# Mutational analysis of a minibinder against a Kurthia PPM-type phosphatase

Target sequence: MVSKIKWSYHVFQRNKKEYDVCGDGFFIGEFGERIVCVVTDGLGSGPNAHESAKLVTQAVEQYSETLSIQDMMHRCNEALRMQQGAVASILYIDSTQQQIHYCGVGNISCYLIHENNVSYPKPHYGYLAGKRINPFVETFSFTKGDRCFLHSDGIEVNDVKQLVDCTTWQALRQDDTEQYLTYKDDDLTYVMLNL

Starting minibinder sequence: MKVPLDPDKKEEIDEAIRKMTLEERDEYWDEIEKLADELLGDLKKKGELTDEDVFKLHGAATVAQILQVLKDIKEKEEKKKQ

Predicted complex (target, then binder):
Amino acid sequence: MVSKIKWSYHVFQRNKKEYDVCGDGFFIGEFGERIVCVVTDGLGSGPNAHESAKLVTQAVEQYSETLSIQDMMHRCNEALRMQQGAVASILYIDSTQQQIHYCGVGNISCYLIHENNVSYPKPHYGYLAGKRINPFVETFSFTKGDRCFLHSDGIEVNDVKQLVDCTTWQALRQDDTEQYLTYKDDDLTYVMLNL
Amino acid sequence: MKVPLDPDKKEEIDEAIRKMTLEERDEYWDEIEKLADELLGDLKKKGELTDEDVFKLHGAATVAQILQVLKDIKEKEEKKKQ
Repeated sequence: MVSKIKWSYHVFQRNKKEYDVCGDGFFIGEFGERIVCVVTDGLGSGPNAHESAKLVTQAVEQYSETLSIQDMMHRCNEALRMQQGAVASILYIDSTQQQIHYCGVGNISCYLIHENNVSYPKPHYGYLAGKRINPFVETFSFTKGDRCFLHSDGIEVNDVKQLVDCTTWQALRQDDTEQYLTYKDDDLTYVMLNL
Repeated sequence: MKVPLDPDKKEEIDEAIRKMTLEERDEYWDEIEKLADELLGDLKKKGELTDEDVFKLHGAATVAQILQVLKDIKEKEEKKKQ
């Protein structure tokens, strides 16, 4: 790719204390002019949640180059037919058209940051377990310097407005989180994208 | 379909869902979505639907969480009429 944007990411992930595996999952990749990011959280905890999250991330890694974002979410849903299920937020970032497409089901939070403004893409409520879903796709323009922050429900952002601040952003990229995030006793994941 | 619609009965809801076929889950989910659409639609027509209400609902995952959000929205609306 000759004209792809320069971008970077950071991931923070920790397991719930009583388990050797994480019930959250993520995948971040670039396929041609499409950057793909998923954050997912398997319902329940421990090995069952881990398996559900793994099925989602494997489906995204395998199919997201060729599927629309809406079809990608349906594929994740079908992958979970025999599972407890999962919630997920997916971003497709089109570097040529400078658009971010968002599709989410459930409670993975996503914040899109442009200069001093934060946008909140809307997931559809519910979860993925092979039952019928009707997810909504939302599209945003972006420019160089825009940022994305996604996190699982084990994390609460203390003040979302602080995410625009460069000092806060840099601290979070270094896993220096105490002033900015509150953690529940749960699997913990956040993902940061710099575009 | 006769499943509890009370968010305080989370275990009963979870047990009922576990016993459902996928087709029964589709029907139950249709009922949940209908309840949400009716409440939000009524509030929108009255000019009373807030961004906070929409945000809380759209971030809910389990049926119990969804029902709790709907209950909270209804209770907030009832307090405004006092």

The target was a PPM-type phosphatase domain-containing protein from Kurthia. The 82-residue binder sat on a site made mostly of loops, chiefly the stretch from target Tyr120 to Phe136. Binder Trp29 and Glu33 (helix 2), Leu57 (helix 3) and Ile66 (helix 4) surrounded target Tyr125, while binder Asp26 and Asp30 formed salt bridges with target Arg132.

All structures and effects described here were predicted computationally and assessed at the interface, not measured. Every mutation was in the binder, and each variant was built from the running best and compared with it.

## The helices around target Tyr125 and Arg132

The first variant combined Glu33Arg and Gln65Leu. Glu33 had rested against target Tyr125, and Gln65, in helix 4, had only grazed target Asn107. The variant behaved as a severely compromised binder in the prediction and could not be placed reliably on the target. An arginine near target Lys131 and Arg132 may have been repelled, but the two mutations were not separated.

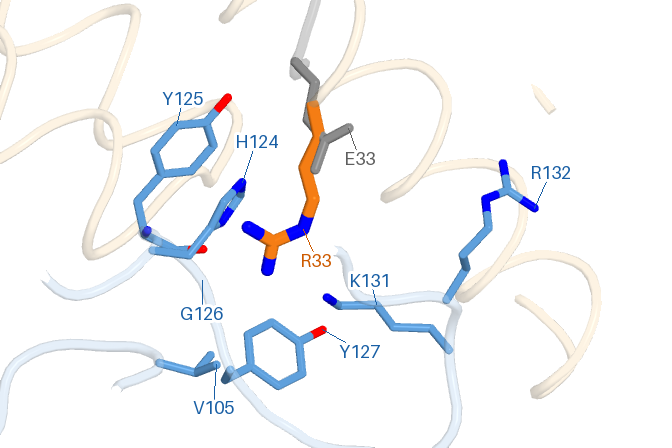
Glu33Arg laid onto the earlier pose, with the old side chain gray, the new one orange, and target residues including Tyr125, Lys131 and Arg132 blue. Dashes in these pictures mark polar contacts in a single prediction; a bond that most other predictions lack is treated as absent in the text.

Asp26Asn and Ile66Glu were made together. Asp26 had engaged both the side chain and backbone of target Arg132, and Ile66 had lain against target Tyr125. With this pair, the modelled complex seemed far more loosely bound, and its arrangement was uncertain. Losing a salt bridge or bringing a charge into the nonpolar surroundings of the tyrosine could each have been responsible.

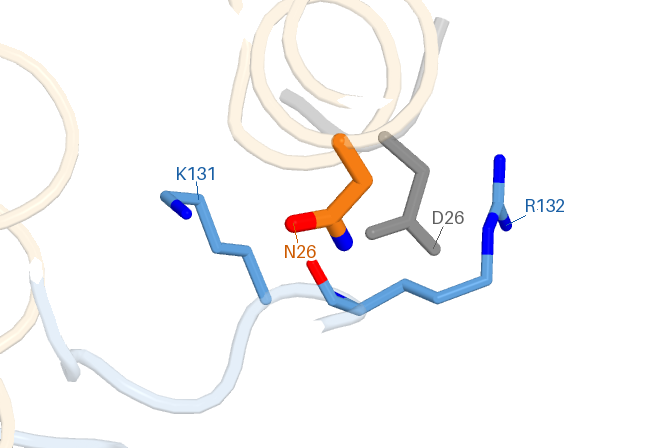
Asp26Asn laid onto the earlier pose, beside target Lys131 and Arg132.

Glu33Asp shortened the acidic side chain lying against target Tyr125 by one methylene group. This greatly helped predicted binding, and the variant became the running best. Asp33 formed a hydrogen bond to the tyrosine, and binder Phe55 gained contact with target Lys122. The shorter side chain probably held its carboxylate at a better distance for that bond.

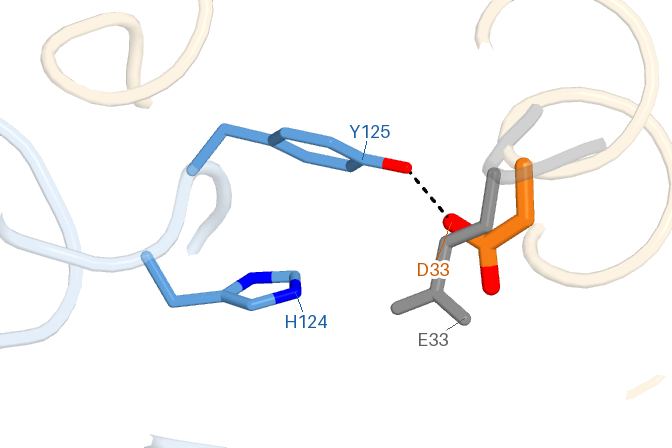
Glu33Asp with target His124 and Tyr125.

## Helix 3 and the adjoining loop

His58Phe was paired with Ala61His. His58, in helix 3, had contacted target Lys122, His124, Tyr125 and Phe136, with a backbone-to-backbone hydrogen bond to Tyr125. Ala61, in the following loop, had lightly touched target Val87, Gly106, Asn107, Gly126 and Tyr127. The binder bearing both was predicted to engage the target far less tightly than the running best did. No dependable pose emerged, though crowding at position 61 and the loss of a polar ring at 58 were both plausible causes.

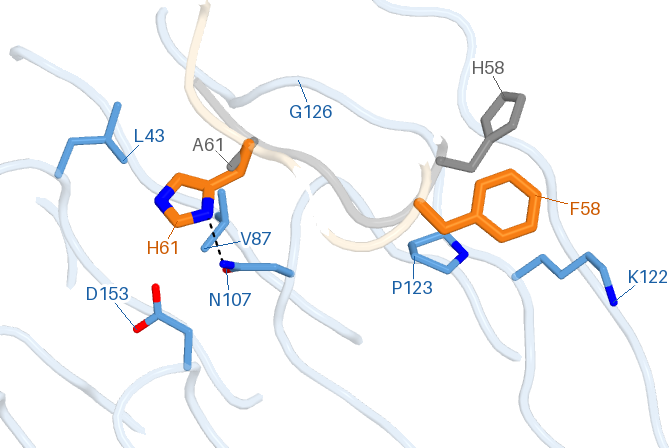
His58Phe and Ala61His among target residues including Val87, Asn107, Lys122, Pro123 and Gly126.

Ile17Leu changed a helix 1 residue that had just reached target Tyr127, and the accompanying Phe55Gln removed a helix 3 ring from against target Tyr120 and Lys122. Following these mutations, the target was expected to be bound worse than by the running best. Leu17 remained marginal, and Gln55 kept only the contact with Tyr120. Binder Arg25 gained a hydrogen bond to the backbone of target Ala129, while binder Leu22 lost contact with target Gly130. Reduced nonpolar packing may explain the decline, although neither mutation was tested alone.

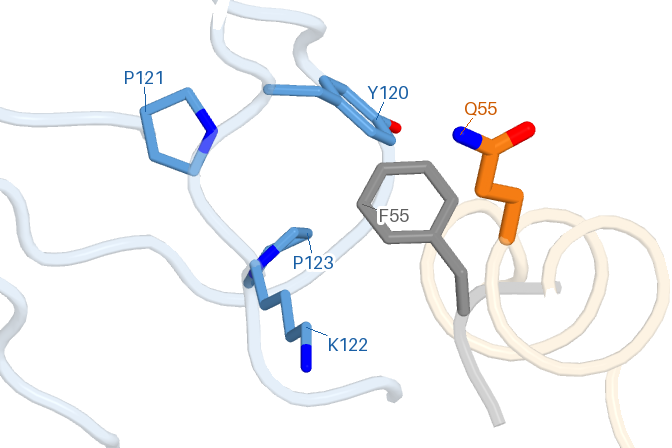
Phe55Gln with target Tyr120, Pro121, Lys122 and Pro123.

Leu57Phe and Gln65Val replaced, respectively, a leucine adjoining target Tyr125 and the glutamine that skimmed target Asn107. This variant was modelled as a much poorer binder, with no well-defined position on the target. A phenyl ring may have been too bulky beside the tyrosine, or the β-branched valine may have suited helix 4 poorly.

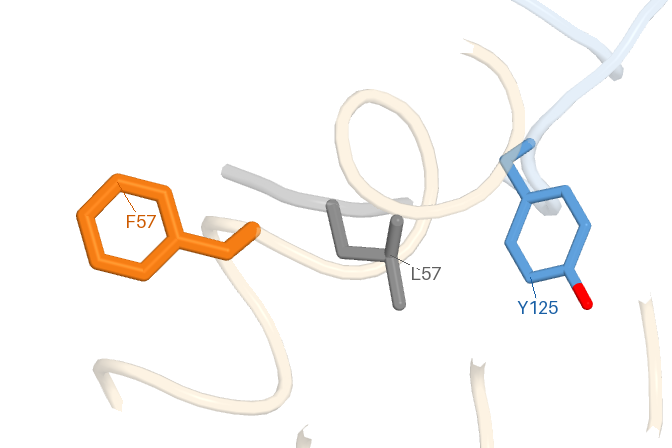
Leu57Phe laid onto the earlier pose, next to target Tyr125.

His58Arg put a long, positively charged side chain where histidine had met target Lys122, His124, Tyr125 and Phe136. With it, the predicted complex seemed much more loosely bound. Arg58 lay along target Lys122 and Pro123 and hydrogen-bonded to the backbone of Pro121. That apparently did not repay the lost contacts with His124, Tyr125 and Phe136.

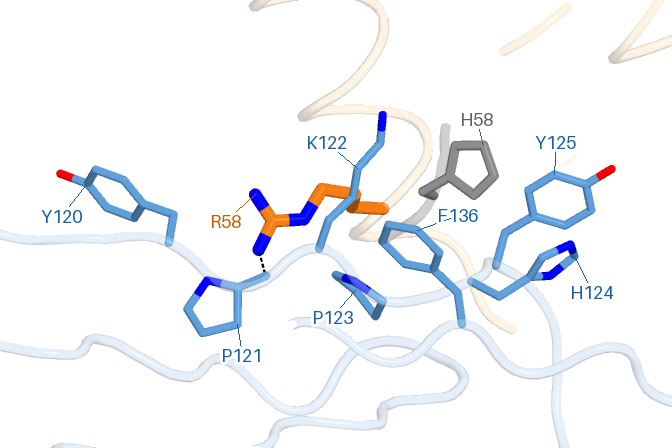
His58Arg with target Tyr120 through Tyr125 and Phe136.

Ala61Pro altered the loop alanine that sat loosely among target Val87, Gly106, Asn107, Gly126 and Tyr127. It badly hurt computed binding and left the binder's placement unresolved. Proline restricts the backbone and lacks an amide hydrogen, so it may have distorted the loop through which binder Ala60 hydrogen-bonded to target Gly126.

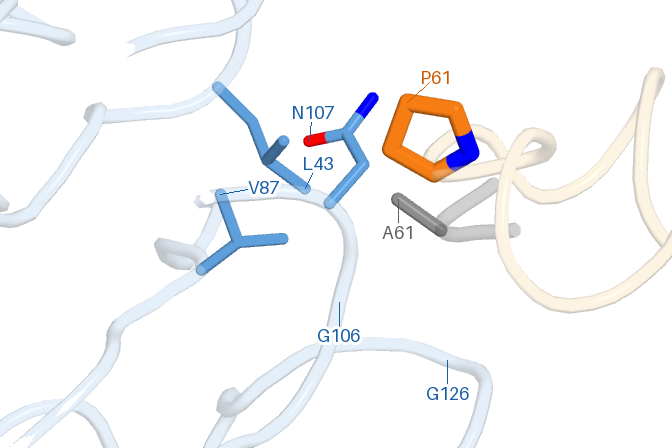
Ala61Pro with target Leu43, Val87, Gly106, Asn107 and Gly126.

Ala61Val enlarged the same alanine, alongside Asp33Glu, which reverted the aspartate hydrogen-bonded to target Tyr125. This binder was predicted to engage the target about as tightly as the running best did, and it was not carried forward. Val61 fitted against target Val87, Gly106, Asn107 and Tyr127. Glu33 touched the tyrosine without the hydrogen bond, and binder Trp29 and Phe55 lost contact with target Tyr125 and Lys122, respectively. Because glutamate had earlier been much poorer than aspartate, the valine's packing probably offset the reversion.

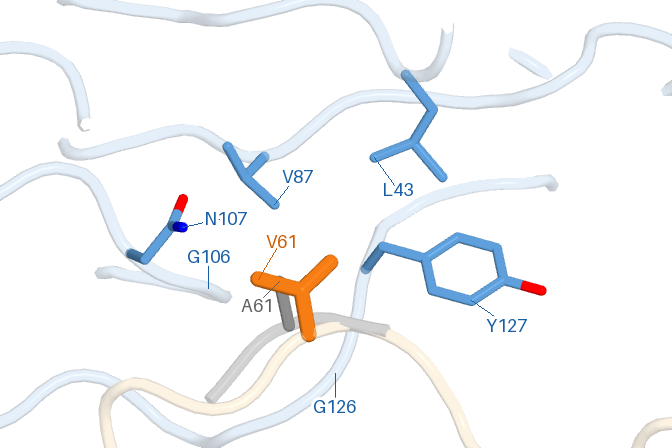
Ala61Val with target Leu43, Val87, Gly106, Asn107, Gly126 and Tyr127.

## Along target Pro121 to Tyr125

Ala36Val in helix 2 was combined with Gly59Arg in helix 3. Ala36 had made only slight contact with target Tyr125, as had Gly59 with target Gly106, Asn107 and Pro123. Following these mutations, the target was expected to be bound better, and both joined Asp33 in the running best. Val36 now pressed against the tyrosine, while Arg59 lay on target Pro123 and hydrogen-bonded to the backbone of Pro121. Binder Phe55 lost contact with target Lys122. Either larger side chain could have supplied the gain by filling unused space.

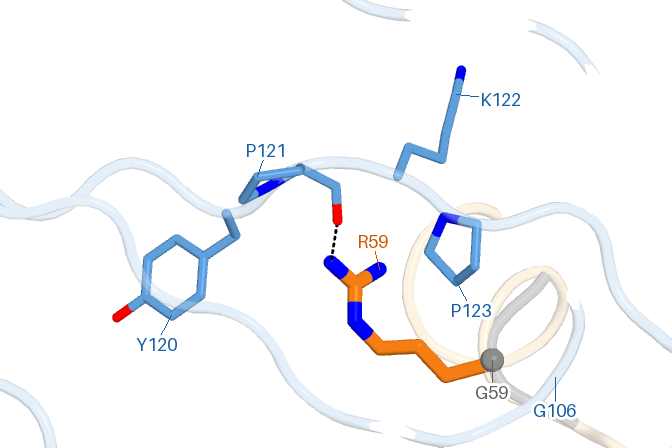
Gly59Arg with target Gly106 and Tyr120 through Pro123.

His58Met replaced a histidine that, in this design, touched target Lys122 and hydrogen-bonded to the backbone of Pro123. The variant behaved in the prediction as roughly equivalent to the running best, which was retained. Met58 instead contacted target Tyr125 and formed a backbone-to-backbone hydrogen bond with it, while binder Phe55 came away from target Tyr120. The flexible, uncharged methionine apparently traded one set of contacts for another of similar value.

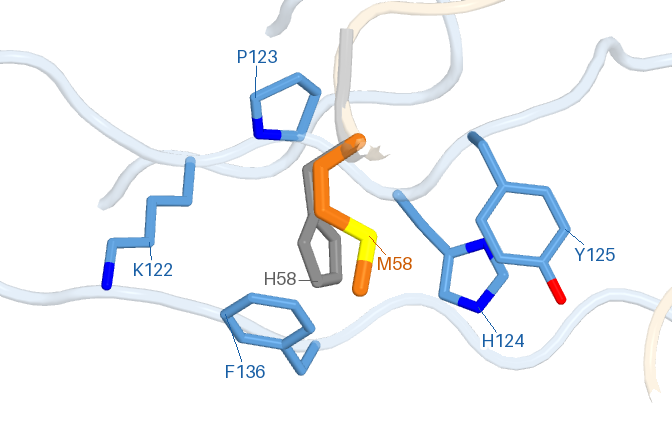
His58Met with target Lys122, Pro123, His124, Tyr125 and Phe136.

## Along target Tyr125 to Phe136

Asp26Glu and Trp29Asp both changed helix 2. Asp26 had been paired with target Arg132, and Trp29 had covered target Tyr125, Gly126, Tyr127 and Lys131. With these mutations, the modelled complex seemed more loosely bound. Glu26 preserved the interactions with Arg132 and, like binder Leu22, gained contact with target Lys131. Asp29 formed a salt bridge with that lysine but reached none of the tryptophan's other partners. The new charge pair probably could not replace a broad aromatic surface, though Trp29Asp was not isolated.

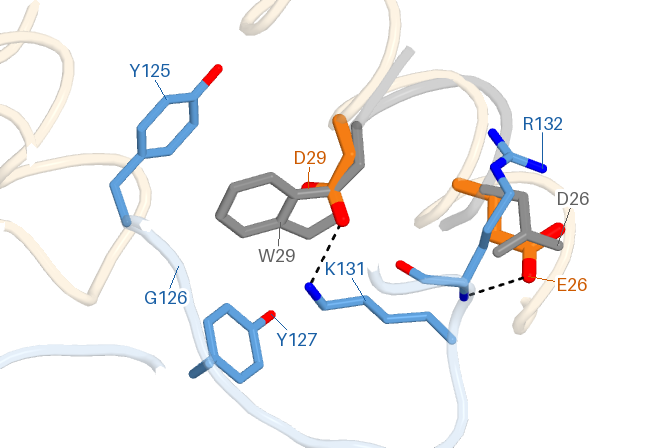
Trp29Asp and Asp26Glu with target Tyr125, Gly126, Tyr127, Lys131 and Arg132.

Ala60Leu came with Gln65Asn. The loop residue Ala60 had shared a backbone hydrogen bond with target Gly126, and Gln65 had brushed target Asn107. The binder bearing this pair was predicted to engage the target much less tightly than the running best did, and its orientation could not be established. Leucine may have obstructed the close approach of the two backbones. However, every variant that changed Gln65 fared very poorly, always with a second mutation, so a role for that residue remained possible.

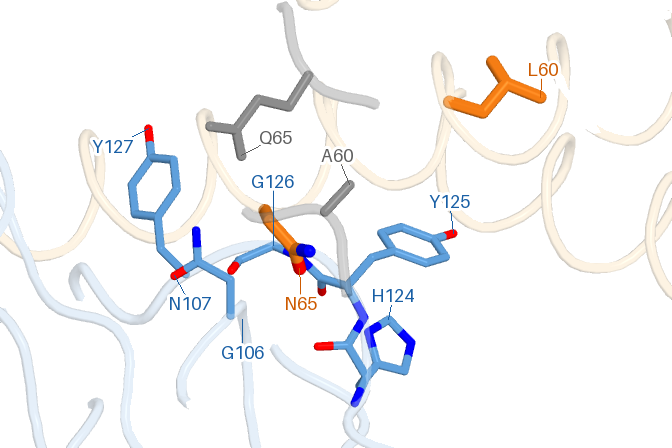
Gln65Asn and Ala60Leu laid onto the earlier pose, with target Gly106, Asn107 and His124 through Tyr127.

Val36Glu exchanged the valine against target Tyr125 for an acid. This sharply reduced predicted binding and gave no trustworthy model of the complex. Since alanine and valine had both been accommodated, the likely cause was the cost of shielding a longer, charged side chain from water beside the ring.

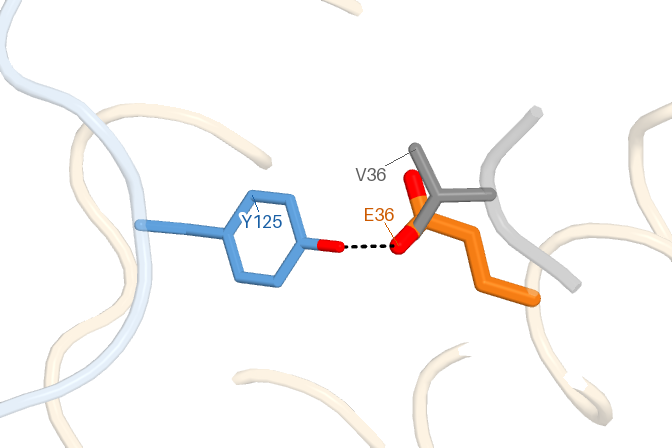
Val36Glu beside target Tyr125.

Asp26Glu was next combined with Asp33Tyr. Asp26 had formed a salt bridge and a backbone-directed hydrogen bond with target Arg132, and Asp33 had hydrogen-bonded to target Tyr125. Following these mutations, the target was expected to be bound better, and the variant became the running best. Tyr33 lay against target Tyr125 and Arg132 and hydrogen-bonded to Lys131 and the Arg132 backbone. Glu26 contacted both basic residues and kept its hydrogen bond, but not the salt bridge.

Elsewhere, binder Arg25 gained contact with target Lys131 and a hydrogen bond to the Ala129 backbone, binder His58 reached target His124, and binder Trp29 left target Tyr125. The new tyrosine's reach across the target loop was a plausible source of the gain, but neither mutation was tested alone.

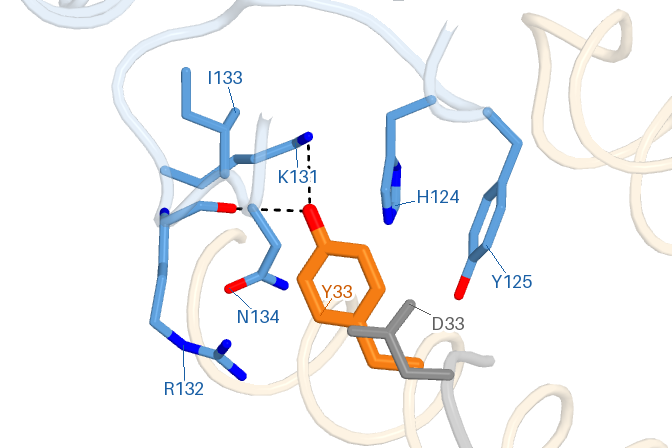
Asp33Tyr with target His124, Tyr125 and Lys131 through Asn134.

His58Arg was then made in this background, where histidine contacted target Lys122, His124, Tyr125 and Phe136 and hydrogen-bonded to the Pro123 backbone. The variant behaved as a heavily compromised binder in the prediction. Arg58 retained only the contact with Lys122. As before, arginine seemed unable to occupy the histidine's niche, perhaps because of its length or the neighboring lysine's charge.

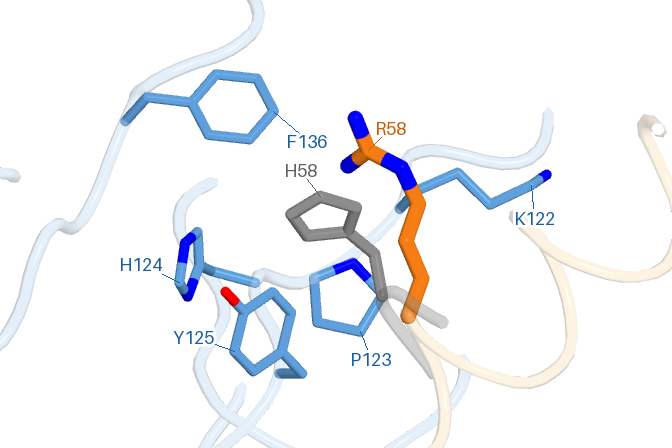
His58Arg with target Lys122 through Tyr125 and Phe136.

## The interface as a whole

The best design overall carried Asp26Glu, Glu33Tyr, Ala36Val and Gly59Arg relative to the start. It was predicted to bind far better than the starting design, and its interface was modelled with confidence.

Final sequence: MKVPLDPDKKEEIDEAIRKMTLEEREEYWDEIYKLVDELLGDLKKKGELTDEDVFKLHRAATVAQILQVLKDIKEKEEKKKQ

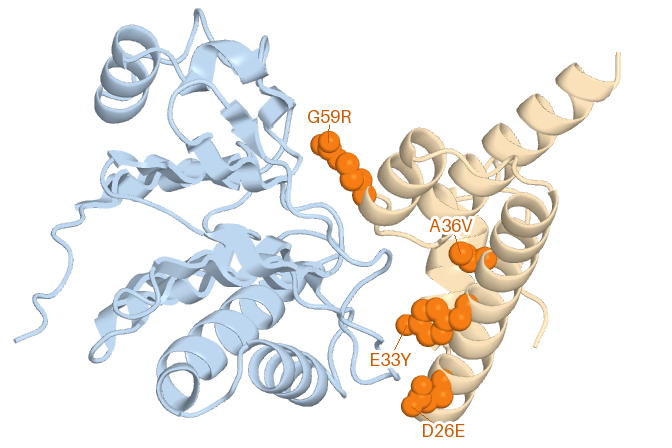
The final complex, with the target pale blue, the binder pale orange and the side chains that differ from the start as orange spheres.

The predictions favored enclosing target Tyr125 with aliphatic side chains at binder positions 36, 57 and 66. At binder position 33, they favored side chains that made hydrogen bonds: aspartate or, alongside Glu26, a tyrosine that also reached target Lys131 and Arg132. The best design kept acids at 26 and 30 facing that arginine, with Arg25 bonded to the backbones of target Arg81 and Ala129. It also retained aromatic rings at 29, over target Gly126, Tyr127 and Lys131, and at 55, against target Tyr120.

Binder position 58 accepted histidine or methionine. In the binder's loop, alanine at 60 maintained the backbone bond to target Gly126, and position 61 suited alanine or valine. Arg59 arrived in a favorable pair but was not among the final interface's main contacts, so its own value remained uncertain.

The predictions argued most directly against Glu36, Arg58 and Pro61 in the binder, each tested alone. Less certainly, the paired mutations argued against a positive charge at 33, an acid at 66, bulkier residues at 57 or 60, histidine at 61, and removal of the aromatic rings at 29 and 55.